# Fitting a helical minibinder to a bacterial AAA family ATPase

A phenylalanine sits on a helix of this bacterial AAA family ATPase, its aromatic ring set among leucines and methionines. The starting design, a 63-residue minibinder, lays three helices against this largely nonpolar patch.

Target sequence: MATEQTPEPANIVLRRFFETSESARKAASHLKAPAEVGVRFTDVAGEYRFTLVDGKPRFLDGKAIDPDFELTMAPGAVNAIASKPDADVGDLGILFFQHIIAQDPQSKIGVKLHSGLLKLTKRGWFGVMMSGGAKVIGWMAAKGLKGPSAIAHALGRLRKG

Starting binder sequence: MMSKEEKFAKKAAKKIVKLIKKHEKDGKFDEVYDYYADLAEFFSKNPKAKEFFLEYLDEFINE

Predicted structure:
Amino acid sequence: MATEQTPEPANIVLRRFFETSESARKAASHLKAPAEVGVRFTDVAGEYRFTLVDGKPRFLDGKAIDPDFELTMAPGAVNAIASKPDADVGDLGILFFQHIIAQDPQSKIGVKLHSGLLKLTKRGWFGVMMSGGAKVIGWMAAKGLKGPSAIAHALGRLRKG
Amino acid sequence: MMSKEEKFAKKAAKKIVKLIKKHEKDGKFDEVYDYYADLAEFFSKNPKAKEFFLEYLDEFINE
Repeated sequence: MATEQTPEPANIVLRRFFETSESARKAASHLKAPAEVGVRFTDVAGEYRFTLVDGKPRFLDGKAIDPDFELTMAPGAVNAIASKPDADVGDLGILFFQHIIAQDPQSKIGVKLHSGLLKLTKRGWFGVMMSGGAKVIGWMAAKGLKGPSAIAHALGRLRKG
Repeated sequence: MMSKEEKFAKKAAKKIVKLIKKHEKDGKFDEVYDYYADLAEFFSKNPKAKEFFLEYLDEFINE
């Protein structure tokens, strides 16, 4: 009989993923201070943040002060992302968006976007997104997010929360 | 003398900054998205140009 371990808390799983995924760390290396993401989990209490410490991206306990966006991550989303430590940035980006649009509350990533495009660009997010390359754009088109109007509508929904 | 890749990257960074600042004023995303998609395709084939672009982007967006 196979012995199963109790699932690790989502904050531990995500922290390990970031520390071991070379492509995620490389994409995040484009970030400029004071870029910050607030993170919560649906199955783990507390507030977490993704921020820069001495110019290096870190995942830490504690509430973000001026987050560019906030994530609320269900355990299914965290586990799916963490199962792919060797995926390239484009594949991780697609996976991330798949969980943003997911309907299953056990697999969903909730997103609140706070910063405008200028602030996001100054904080290096354009470089992070460019790391995903044409693959992410192709996936979005295949999902019917074609053309500027459809993309603008999707972004508008994220800004409203 | 700048290479063709660097010259393109510099022009691209100036253009995207202009479009982003226009978006700040009018809220329209169309031009930013269309040009971003063109750049993403180009830079997937030209990683050196992408490096130049991101450096120029950082410089120009903070002007």

The ring belongs to target Phe126, which meets binder Ile16, Ile20, Tyr36, Phe53 and Leu57. All structures and binding outcomes here are computed predictions, not measurements. Each trial edits the running best, and its edits carry forward only if predicted binding improves. Residues numbered above 100 always belong to the target.

## Trial 1: K21R/E24L

On the binder's first helix, Lys21 grazes target Leu118, while Glu24 rests against it and hydrogen-bonds to its backbone. The variant is predicted to bind far more weakly, with no reliable pose. A leucine side chain cannot make that bond, although either edit could be responsible.

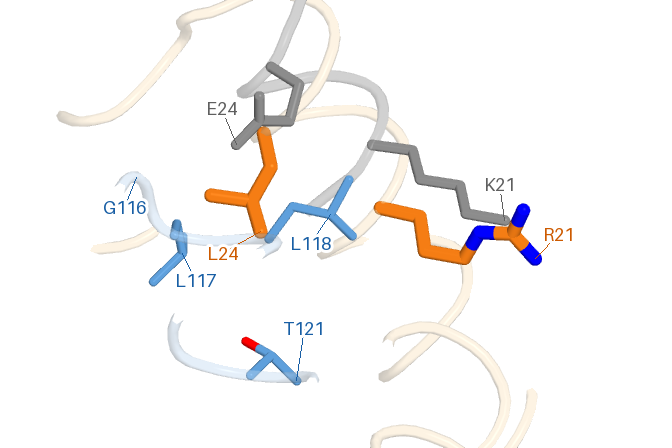
K21R/E24L overlaid on the earlier pose, with old side chains gray, new ones orange, and target residues, including Leu117 and Leu118, blue. Dashes in these pictures mark polar contacts in a single prediction; the text counts only contacts that most of the models share.

## Trial 2: Y36F/L57F

Binder Tyr36, on the second helix, touches target Phe126, Met129, Met130 and Ile137 and hydrogen-bonds to the Met129 backbone. Leu57, on the third, meets Thr121 and Phe126. The modelled interaction gets much weaker, and the binder's placement becomes uncertain. The missing hydroxyl, crowding at position 57, or both may be to blame.

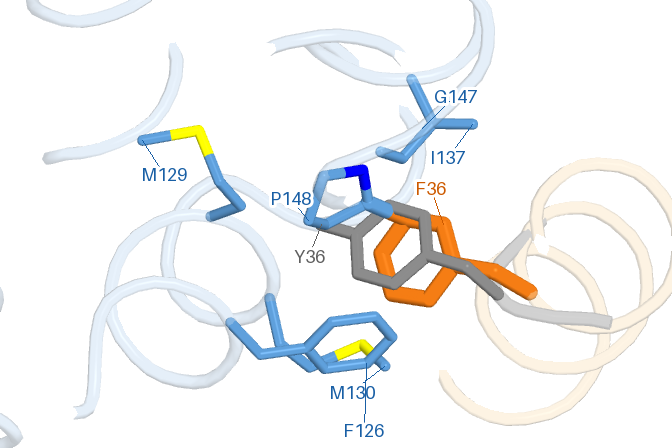
Y36F beside target Phe126, Met129, Met130 and Ile137.

## Trial 3: V32Q/A40I/I61E

Binder Val32 contacts target Leu117, Ala40 skims the surface around Ala134, and Ile61 meets Leu118, Thr121 and Lys122. Predicted binding is far weaker, and no dependable pose emerges. Two nonpolar contact residues turn polar, and isoleucine may be too large at position 40.

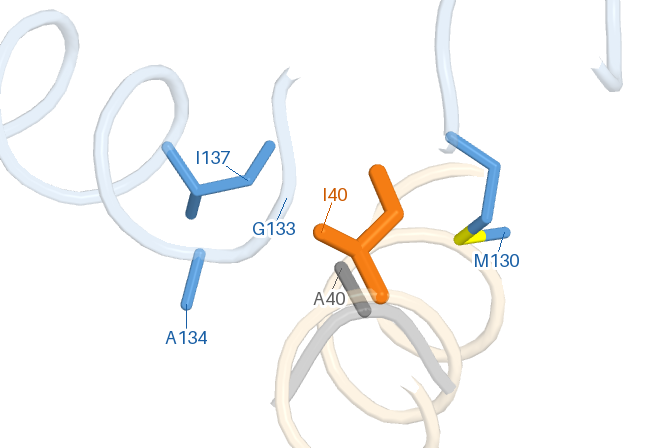
A40I overlaid on the earlier pose, near target Met130, Ala134 and Ile137.

## Trial 4: I20L

From the binder's first helix, Ile20 reaches target Leu117, Leu118, Thr121 and Phe126. With leucine, the modelled interaction gets weaker. Leu20 keeps only Leu117 and Thr121, and binder Val32 loses Leu117. The two side chains are isomers, so the position of the branch probably matters.

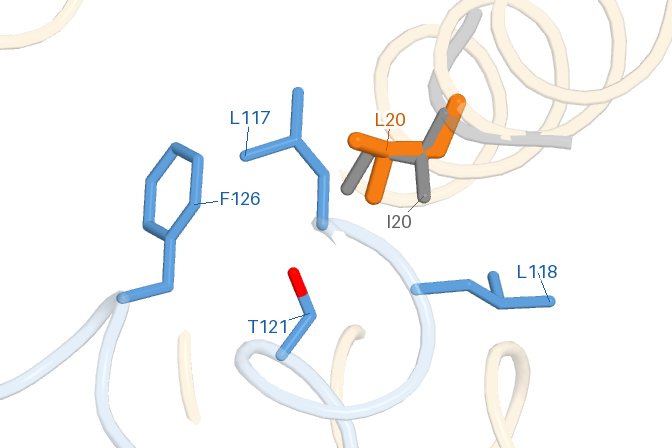
I20L among target Leu117, Leu118, Thr121 and Phe126.

## Trial 5: E41Y/S44E

Glu41 and Ser44, late in the binder's second helix, only brush target Ala134. This variant is predicted to bind more tightly and becomes the running best. Tyr41 lies against Ala134 and Ile137, and Glu44 hydrogen-bonds to the Ala134 backbone. These additions apparently outweigh the contacts that binder Ile20 and His23 lose with Phe126 and Leu117, respectively.

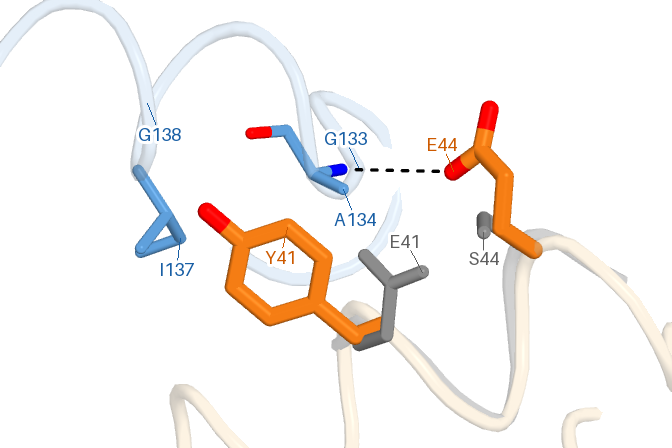
E41Y/S44E near target Ala134 and Ile137.

## Trial 6: Y36D/A37V/F53K

Binder Tyr36 and Phe53 both contact target Phe126, and Ala37 touches Ile137. The modelled interaction becomes far weaker, leaving no trustworthy pose. Replacing two aromatic rings with charges beside a nonpolar surface is the likely cost.

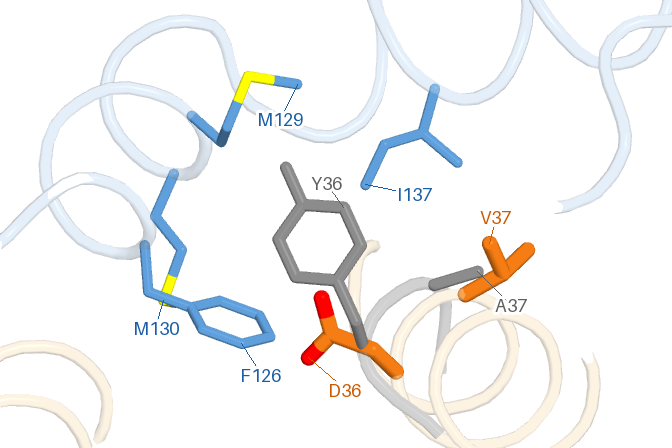
Y36D/A37V with target Phe126, Met129, Met130 and Ile137.

## Trial 7: Y33V/L39F/L54Y

Binder Tyr33 lies along target Lys146, Gly147 and Pro148, Leu39 grazes Met130, and Leu54 covers Gly127. The design is predicted to bind more weakly. Val33 and Phe39 make little contact, while Tyr54 adds target His30 and Phe126. The binder shifts and Tyr36 loses its hydrogen bond, suggesting that the new shapes disturb the wider fit.

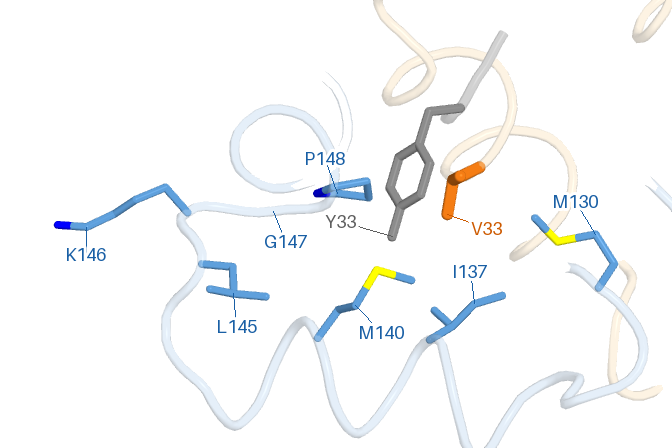
Y33V near target Ile137, Lys146, Gly147 and Pro148.

## Trial 8: Y36L/L57Q

Binder Tyr36 bonds to the target's Met129 backbone, and Leu57 sits against Thr121 and Phe126. Predicted binding weakens sharply. Leu36 keeps the tyrosine's nonpolar partners but cannot form its hydrogen bond, and Gln57 scarcely reaches Thr121. Either loss could account for the decline.

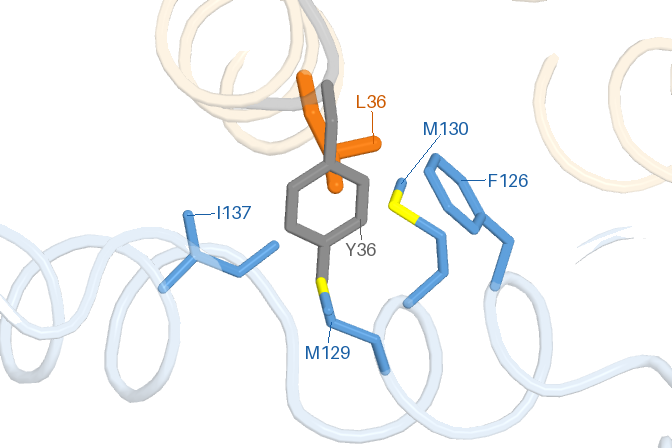
Y36L against target Phe126, Met129, Met130 and Ile137.

## Trial 9: Y33R

Binder Tyr33 rests on target Lys146, Gly147 and Pro148. With arginine, the modelled interaction is essentially unchanged, so tyrosine stays. Arg33 only skims Lys146 and Gly147, while binder His23 regains Leu117. The ring's contacts here appear dispensable.

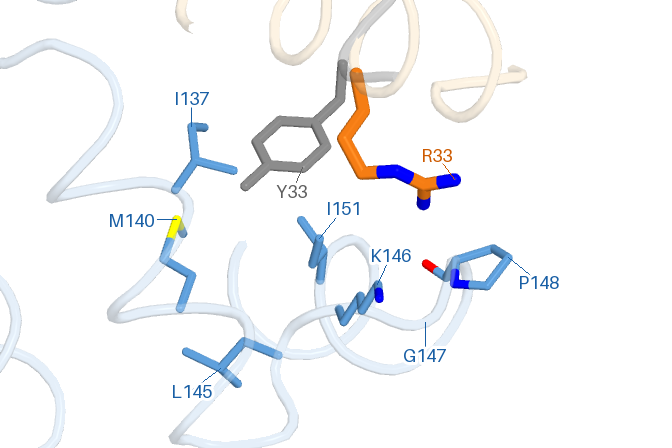
Y33R alongside target Lys146, Gly147 and Pro148.

## Trial 10: A40G/E44N

Binder Ala40 lightly touches the target around Ala134, whose backbone bonds to Glu44. The modelled interaction gets weaker. Asn44 touches Ala134 without that bond, Gly40 remains marginal, and binder Tyr33 loses Pro148. Glycine may also destabilize the second helix.

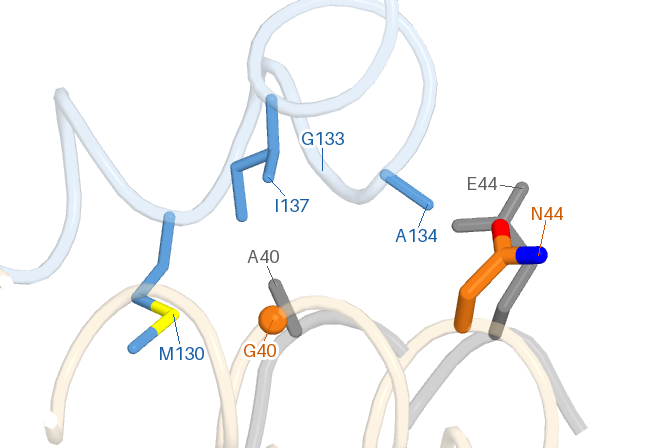
A40G/E44N near target Met130, Ala134 and Ile137.

## Trial 11: H23E

His23, on the binder's first helix, has no persistent target contact in the running best. The variant is predicted to bind more tightly, and the edit is kept. Glu23 leans on target Leu117 and forms a salt bridge with Arg159. Binder Ile20 regains Phe126, though Glu24 loses its backbone bond. Packing and charge pairing may both contribute.

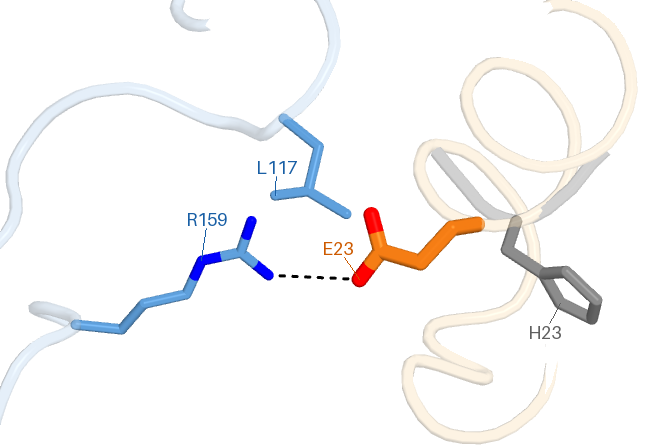
H23E with target Leu117 and Arg159.

## Trial 12: D30E

Asp30, early in the binder's second helix, touches target Pro148. Predicted binding holds about level, and the edit is set aside. The longer Glu30 keeps the charge and also reaches Ala152, apparently to little effect.

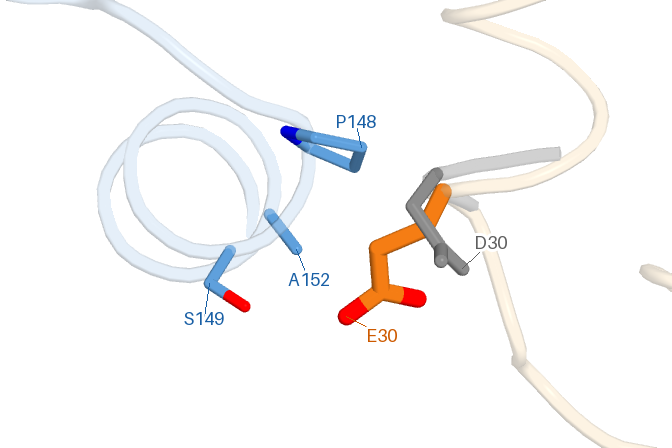
D30E beside target Pro148, Ser149 and Ala152.

## Trial 13: Y36D/E44Q/I61V

Binder Tyr36 occupies the patch around target Met129, Glu44 now only grazes Ala134, and Ile61 meets Leu118, Thr121 and Lys122. The modelled interaction gets far weaker. The binder shifts, with Asp36 hydrogen-bonding to Ser149, Gln44 touching Ala134 and Val61 losing Leu118. The new polar bonds seem a poor substitute for the tyrosine's packing.

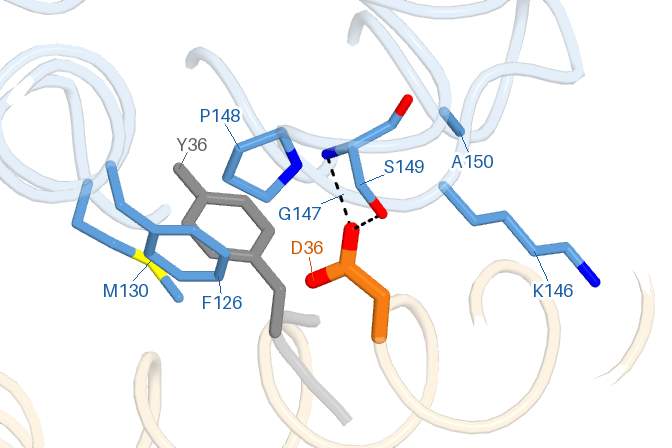
Y36D with target Phe126, Met130, Pro148 and Ser149.

## Trial 14: D34N

Asp34, on the binder's second helix, has no lasting target partner. Removing its charge leaves predicted binding about the same, and the running best stands. Asn34 merely brushes Pro148, probably too lightly to matter.

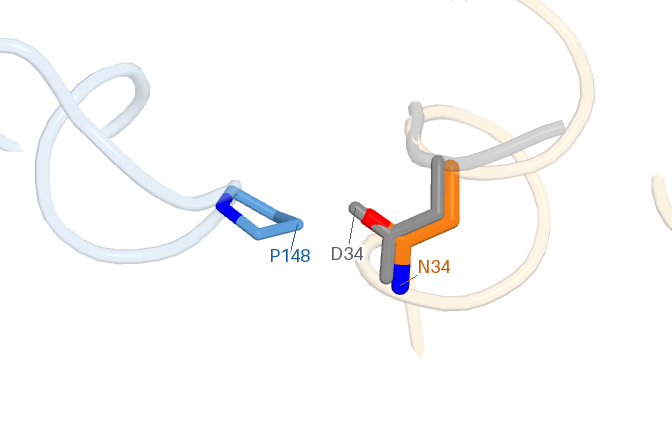
D34N near target Pro148.

## Trial 15: Y41E/F43P

Binder Tyr41 covers target Ala134 and Ile137, and Phe43 contacts Met130. The variant is predicted to bind much more weakly. Glu41 hardly reaches Ala134. Pro43 still touches Met130, but proline lacks a backbone amide hydrogen and may distort the helix, compounding the lost packing.

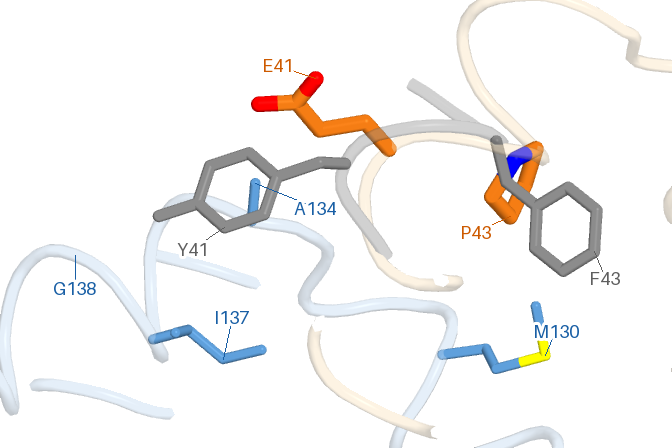
Y41E/F43P beside target Met130, Ala134 and Ile137.

## Trial 16: D30E/D34N/A37V

Binder Asp30 touches target Pro148, Asp34 has no stable contact, and Ala37 meets Ile137. The modelled interaction gets stronger, and all three edits carry forward. Glu30 and Asn34 both rest on Pro148, Val37 meets Ile137, and binder Phe29 gains Ile151, although the Glu23 salt bridge disappears. Since D30E and D34N were each neutral alone, the gain may reflect valine's larger nonpolar surface or the combination.

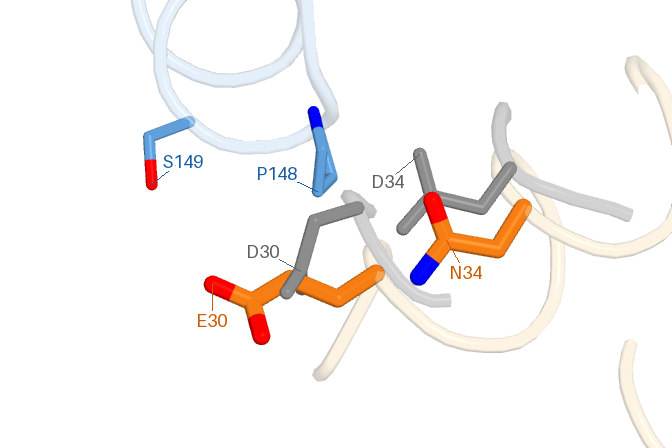
D30E/D34N next to target Pro148 and Ser149.

## Trial 17: E24K/V32I/L57G

Binder Glu24 contacts target Leu118, Val32 meets Leu117, and Leu57 lies against Thr121 and Phe126. Predicted binding falls steeply, and the pose is uncertain. Glycine probably leaves a gap beside Phe126 and loosens the third helix, though the charge reversal and bulkier Ile32 may contribute.

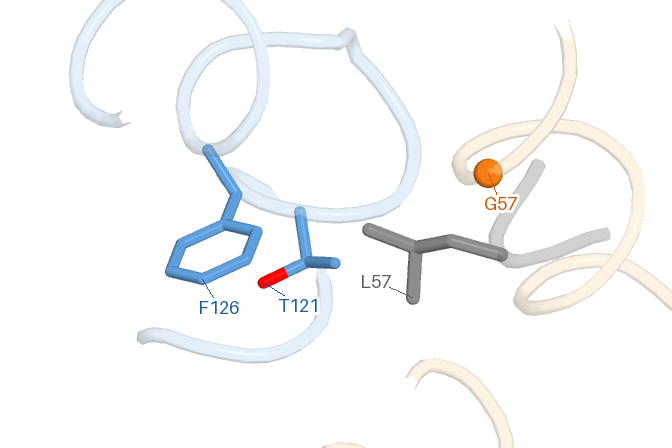
L57G beside target Thr121 and Phe126.

## Trial 18: L39H/Y41I

Binder Leu39 skims target Met130, while Tyr41 rests on Ala134 and Ile137. The modelled interaction gets weaker. Neither new side chain holds a contact, and binder Tyr36 loses its hydrogen bond, even as the Glu23 salt bridge returns. Isoleucine may lack the reach needed at position 41.

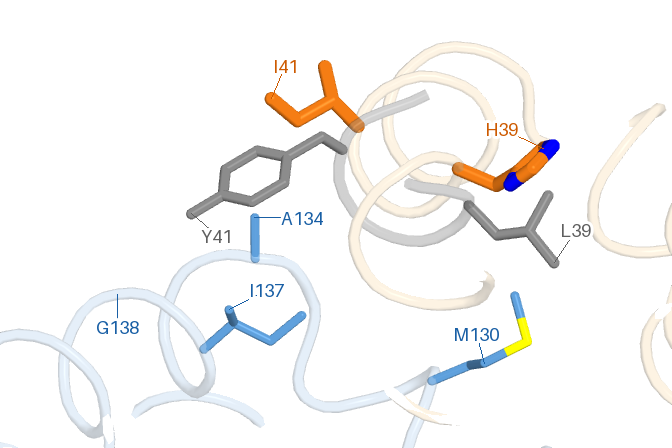
L39H/Y41I near target Met130, Ala134 and Ile137.

## The resulting design and the target's preferences

The overall best comes from trial 16 and carries H23E/D30E/D34N/A37V/E41Y/S44E. It is predicted to bind far more tightly than the start, with a confidently modelled interface.

Final binder sequence: MMSKEEKFAKKAAKKIVKLIKKEEKDGKFEEVYNYYVDLAYFFEKNPKAKEFFLEYLDEFINE

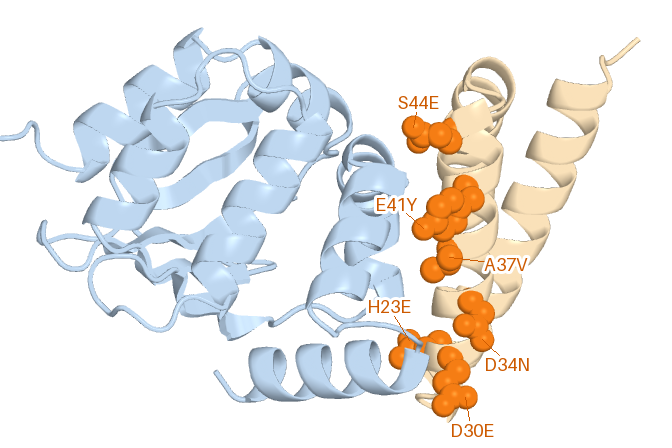
The final complex, with the target pale blue, the binder pale orange, and side chains that differ from the start as orange spheres.

The predictions favor a nonpolar face over target Leu117, Leu118, Phe126 and Met130, built around binder Ile20, Tyr36, Phe53, Leu57 and Ile61. Position 20 prefers isoleucine to leucine. Tyr36 combines packing with a bond to the target backbone, and every variant replacing it or Leu57 is predicted to bind far more weakly, although each also carries other edits.

Around that core, the predictions favor a large aromatic residue at binder position 41 and a compact nonpolar one at 37, both facing target Ile137, though neither is tested alone. Polar side chains suit the rim at positions 23, 30, 34 and 44, with Glu23 helping on its own even though its salt bridge proves dispensable. The predictions argue against putting charges in the nonpolar core, and against glycine or proline within the contacting helices.